User: The target is a (2Fe-2S)-binding protein from Polyangiales: MPEITFESHDGSQKKTVNAPDGGALADLIDDNSAPIPFSCRSASCATCHIEVLQGEDLLLPPEEDEKDVLDAVLSAPPRFRLACCAKLRPGDGKVTVRAQNEY

The starting binder is a nanobody, numbered sequentially along its chain: QVQLQESGGGLVQPGGSLTLSCAASGYTDGIFLMGWFRQAPGKENEGVAAIILDYGRTTYADSVKGRFTISRDNAKDTVYLRMNSLKPEDTAIYYCASYKGLRGSHRHERYWGQGTQVTVSS

This is the structural model for those sequences.
């Protein structure tokens, strides 16, 4: 049962979600009011830029457009992702991500 | 179609300064992200600086932090790269890029300028 913790940029707000079937991080964030900001939701603005503090392997690999935006903001997977594009694998483990922009 | 026009390149001595600009035209919707890349002869293209236009957050390559500043105009269709304390290793063609999201998808269109040469030599 993967567990994912979403942290605000300064670490002051945290939301932990159990997601046994995995799923899109955007949906998990929206459904649980997690402290990760969004704007475009289309791999074009990097507002949802996150650092993966734990559990990088539990996220599906990024596709081309996500990688392009990560490169543009001088970051790279697997440590950095866009929450609007990232998906959590089903299964066991813990993931922790932290917003790079204020909520 | 979005077109990007860089300007401001040139020849400058070490320690000097230049300001590059990148103006987007042919575009009526907002641009969300703009950035600068550079390519020196015989080297791979590398990111230099970027700005999230709606949010205003900037990022910089470690090699340019404290020397380069990216900023934007009020209309968010032009970005500037102020380059101070220039070094010979900053010599490169500088390209701007912009990213326009496709609504309802995790896809974008990426646009490149034609490049502007910056040469730092005594």

Reply: All structures and outcomes here come from comparing computed models of the interface, not from measurements.

User: Binder I52 rests against target A46, binder L53 has no steady contact, and binder R107 grazes target S42 and D65. Would ordering I52E, L53F and R107K together give me a better binder?

Reply: Yes, a better binder is predicted, and this variant becomes the running best. E52 hydrogen-bonds to the backbone of target A46 and T47, K107 forms a salt bridge with target E63, and F53 finds no steady partner. The new polar contacts probably help, but no single edit can take the credit.

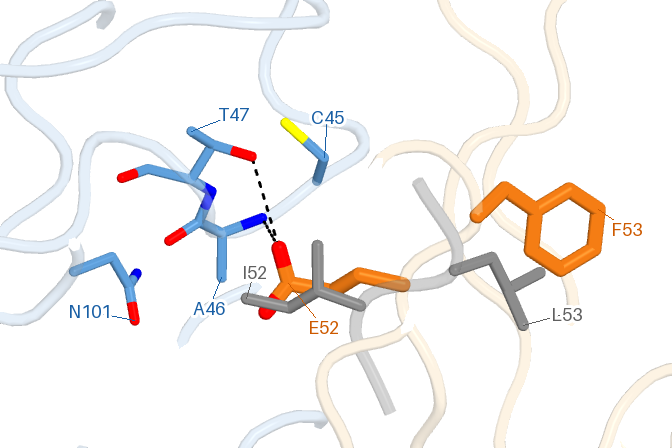
I52E and L53F near target A46 and T47, with old side chains gray, new ones orange and target residues blue. Throughout, dashed lines are the polar contacts of just the one model drawn; a bond that most other predictions lack is treated as absent in the text.

User: Binder L33, in CDR1, sits against target V73. If I introduce L33T, does binding go down?

Reply: Yes, predicted binding drops sharply, and the binder has no reliable placement. Threonine is shorter and more polar, so it may cover that hydrophobic helix residue poorly.

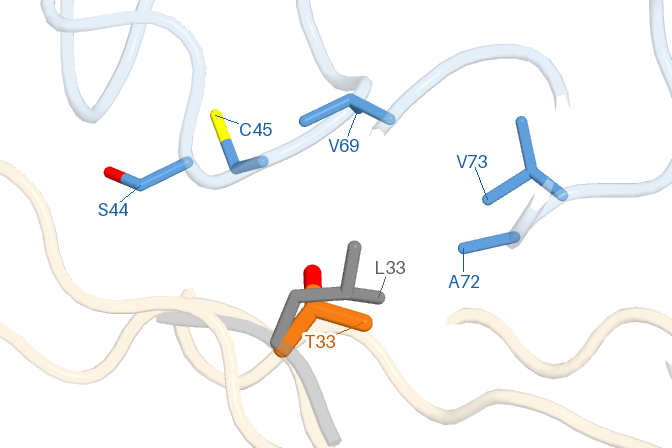
L33T laid onto the earlier pose, near target C45 and V73.

User: Binder D29 has no steady contact, E52 bonds to the target backbone, and S105 brushes target R41 and S42. What happens to affinity with D29S, E52M and S105H?

Reply: Predicted affinity falls. The binder shifts, and its M52 touches target A46 and V73, while its S29 and H105 make no lasting contact. Methionine cannot replace glutamate's hydrogen bonds, a plausible cause, though the edits are not separated.

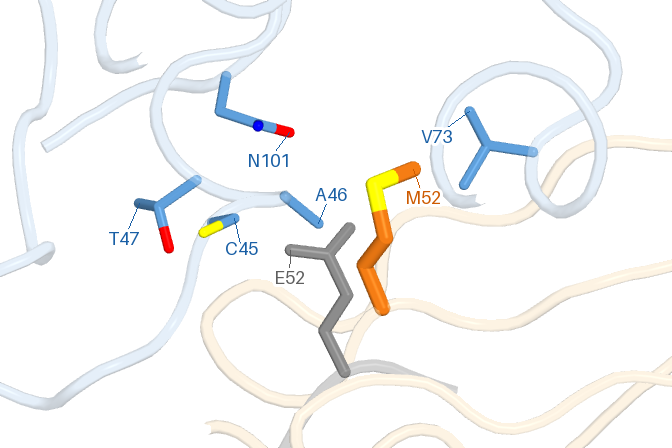
E52M beside target A46, T47 and V73.

User: Binder Y55 lies against target T47 and Y103, binder K100 grazes target S44, and binder K107 pairs with target E63. Do Y55N, K100Y and K107R reduce binding?

Reply: Yes, they greatly reduce modelled binding. N55 only skims target T47, Y100 still just grazes target S44, and R107 has a backbone hydrogen bond to target S42 but no salt bridge. Losing the aromatic packing or the charge pair could be responsible, and binder E52 and H106 also lose bonds to the target backbone.

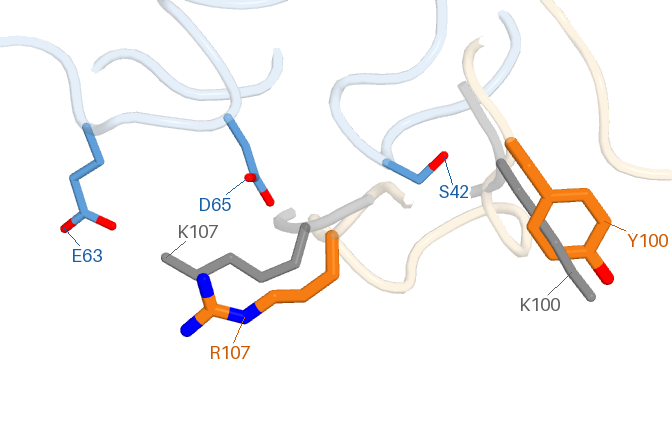
K107R and K100Y with target S42, E63 and D65.

User: Binder Y99, in CDR3, spans target S44, D68 and A72. Give me a call on Y99A: keep, cut, or indifferent?

Reply: Cut; predicted binding is far worse, with no dependable bound arrangement. The ring bridges a target loop and helix, and a methyl group probably leaves that space empty.

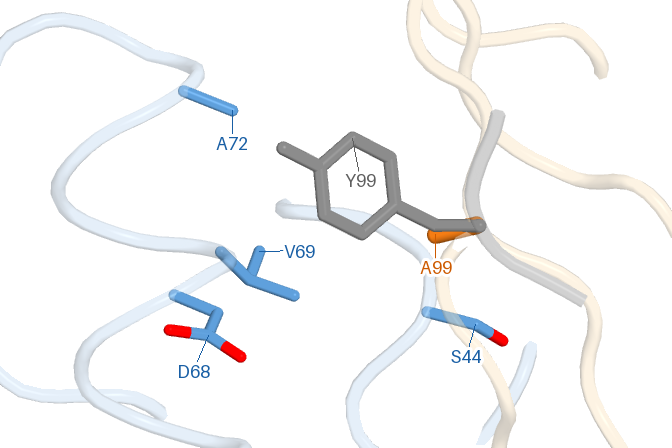
Y99A laid onto the earlier pose, near target S44, D68 and A72.

User: Binder H106, in CDR3, hydrogen-bonds to the backbone of target R41 and C84. How would H106V change engagement?

Reply: It strengthens predicted engagement and joins the running best. V106 gives up those bonds and nestles against target S42, C84 and C85. A compact nonpolar side chain seems to suit these loops better than a polar ring.

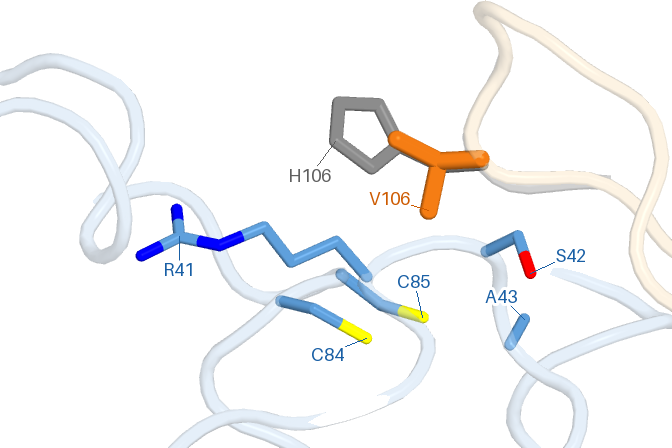
H106V among target R41, S42, C84 and C85.

User: Binder G101, also in CDR3, has only glancing contact with target S42 and S44. Would ordering G101P give me a better binder than I have now?

Reply: Yes, the prediction is a better binder, so P101 is carried forward. It settles against both target serines, while binder L33 gains contact with target C45 and binder Y99 with target V69. Proline adds a small packing surface and may stiffen CDR3 in a useful shape.

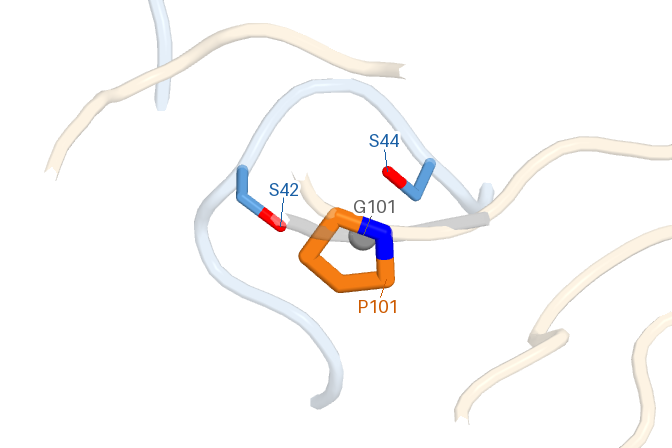
G101P beside target S42 and S44.

User: Binder E52, in CDR2, now bonds to the side chain of target T47 as well as the backbone of A46 and T47. If I introduce E52D, does binding go down?

Reply: Yes, computed binding drops. D52 loses those bonds and scarcely reaches target C45 and T47. The charge is unchanged, which suggests that glutamate's extra length matters.

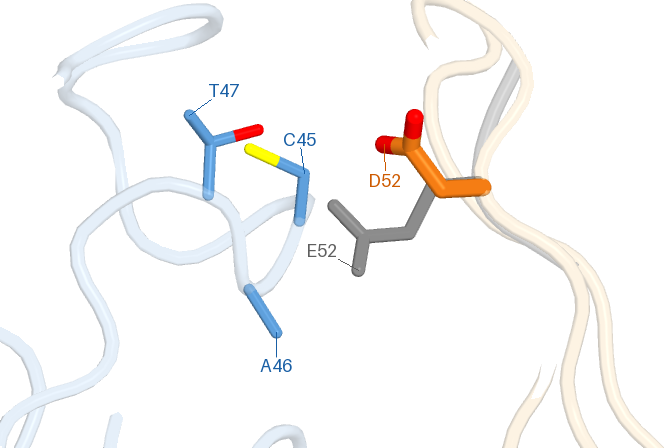
E52D near target C45, A46 and T47.

User: Binder L33 touches target C45 and V73, binder R57 bonds to target N101 and E102, and binder Y99 covers target S44, V69 and A72. What happens to affinity with L33I, R57K and Y99L?

Reply: Predicted affinity falls steeply, and the binder shifts. I33 trades target C45 for A72, K57 bonds to the backbone of target Q100, and L99 loses target S44. Contact seems to slide from the target's cysteine-bearing loop toward its helix, though no one edit can be blamed.

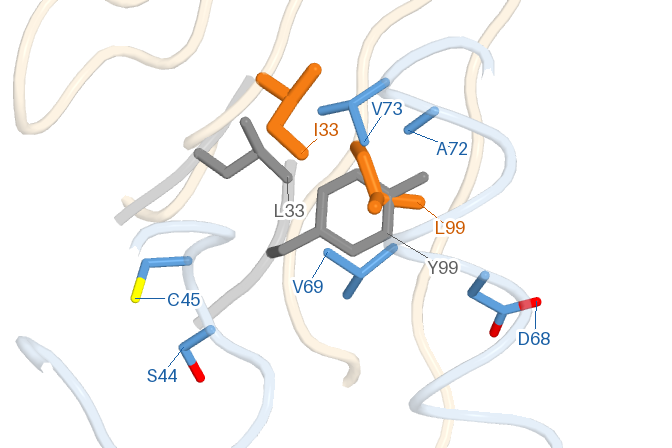
L33I and Y99L with target S44, C45, V69, A72 and V73.

User: Binder T59, in CDR2, leans on target V73 and L74. Is T59M a keep, a cut, or indifferent?

Reply: Cut; expected binding worsens greatly. M59 retains target V73 but loses L74, and binder P101 loses target S42. A long side chain may fit poorly here, but these modest changes do not fully explain so large a fall.

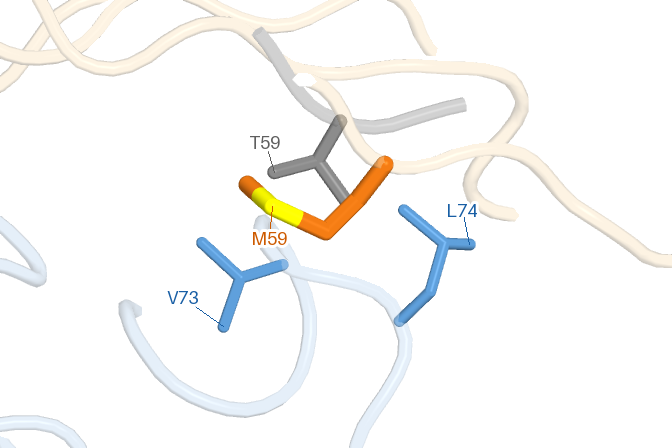
T59M beside target V73 and L74.

User: Binder H108, in CDR3, both packs against and hydrogen-bonds with target A43, D65 and D68. How would H108N change engagement?

Reply: It greatly weakens modelled engagement. N108 keeps the bonds to target A43 and D65 but loses D68, and binder V106 comes away from target S42 and C85. Histidine's reach to that aspartate may help seat CDR3.

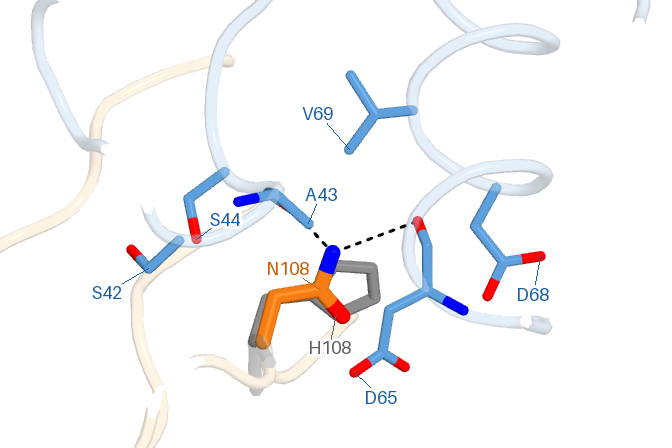
H108N among target A43, S44, D65 and D68.

User: Binder P101 fits against target S42 and S44. Does P101Y reduce binding?

Reply: Yes, it reduces predicted binding severely, and no trustworthy complex emerges. Glycine and proline both fit, so tyrosine is probably too bulky.

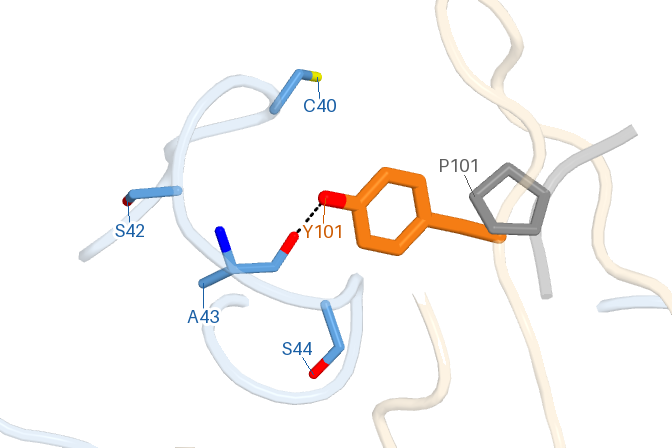
P101Y near target C40, S42, A43 and S44.

User: In the running best, binder Y99 now contacts target S44, V69 and A72. Would ordering Y99A on this background give me a better binder?

Reply: No, a far worse binder is predicted, again without a reliable placement. The binder's V106 and P101 apparently cannot compensate for the missing ring.

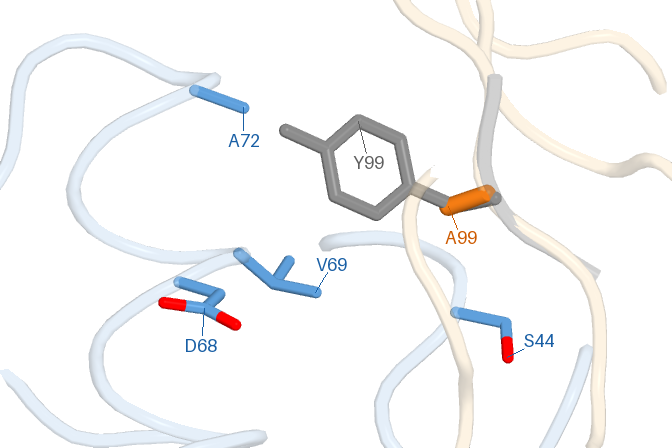
Y99A laid onto the earlier pose, near target S44, V69 and A72.

User: Binder F32, in CDR1, rests on target C40 and S44. If I introduce F32Y, does binding go down?

Reply: No, it holds about steady in the prediction, and the running best keeps F32. Y32 retains those contacts and adds target S39 and C45. The shared aromatic ring probably does the useful work.

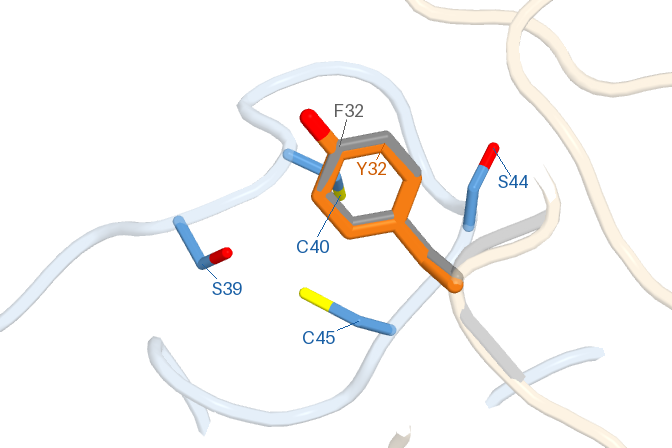
F32Y beside target S39, C40, S44 and C45.

User: Binder L33 lies against target C45 and V73. What happens to affinity with L33A?

Reply: Computed affinity falls sharply, and the binder's position becomes uncertain. Alanine is nonpolar yet fares like threonine, suggesting that this site needs hydrophobic bulk.

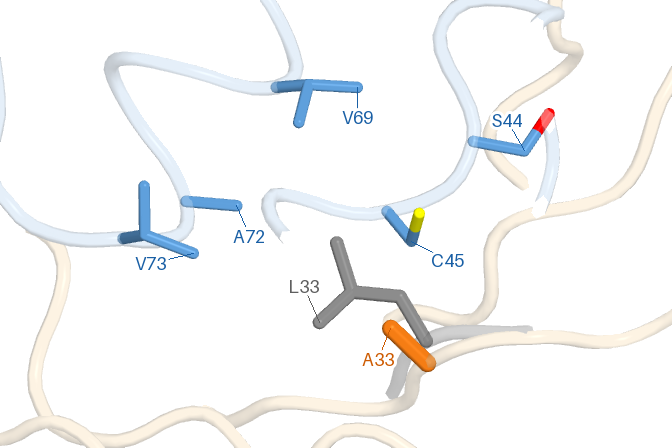
L33A laid onto the earlier pose, near target C45 and V73.

User: Binder Y99 still bridges target S44, V69 and A72. What is your call on Y99T: keep, cut, or indifferent?

Reply: Cut; predicted binding is much worse, with no convincing way to dock. Threonine offers a hydroxyl but presumably lacks the ring's reach and surface.

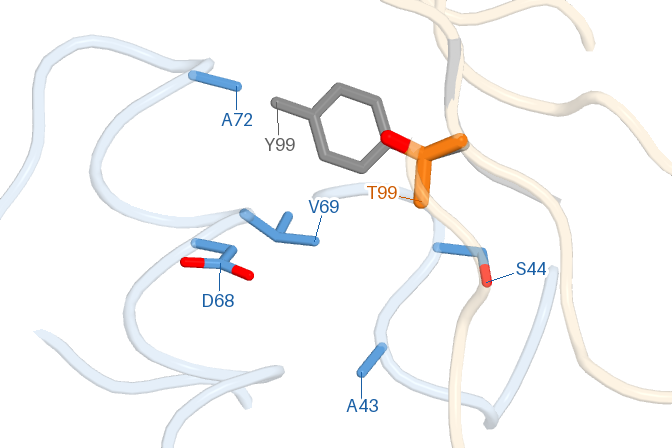
Y99T laid onto the earlier pose, near target S44, V69 and A72.

User: Binder H108 links target A43 with D65 and D68. How would H108W change engagement?

Reply: It weakens predicted engagement drastically, leaving no credible bound structure. Tryptophan probably crowds the site and cannot reproduce histidine's hydrogen bonds.

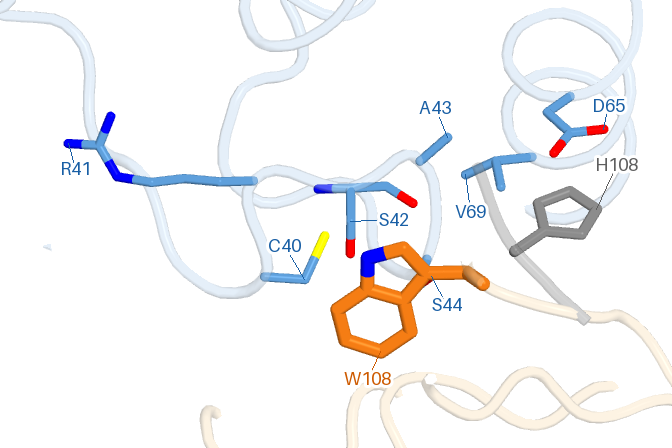
H108W laid onto the earlier pose, near target A43, S44 and D65.

User: Which design is best overall?

Reply: The one carrying I52E, L53F, G101P, H106V and R107K, which has a confidently modelled interface and is predicted to bind far better than the start: QVQLQESGGGLVQPGGSLTLSCAASGYTDGIFLMGWFRQAPGKENEGVAAIEFDYGRTTYADSVKGRFTISRDNAKDTVYLRMNSLKPEDTAIYYCASYKPLRGSVKHERYWGQGTQVTVSS

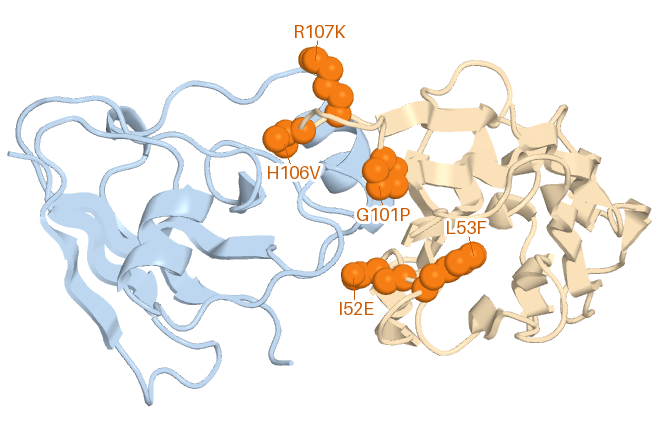
The final complex, with the target pale blue, the binder pale orange and side chains that differ from the start as orange spheres.

User: What does this target want from a binder?

Reply: The predictions favor gripping both the target's S39–T47 loop and its D65–V73 helical stretch. Binder L33, Y99 and H108 bridge the two, with a bulky aliphatic side chain, an aromatic ring and a compact hydrogen-bonding ring respectively.

Along the target's loops, they favor a glutamate long enough to reach the backbone at binder position 52, proline at 101, valine at 106, and either phenylalanine or tyrosine at 32. Binder T59 suits target V73 and L74. Binder K107 and R110 pair with target E63 and D68, though neither is tested alone.

The predictions argue against shrinking binder residues 33, 52 or 99, putting large side chains at 59, 101 or 108, and giving up the bond from H108 to target D68.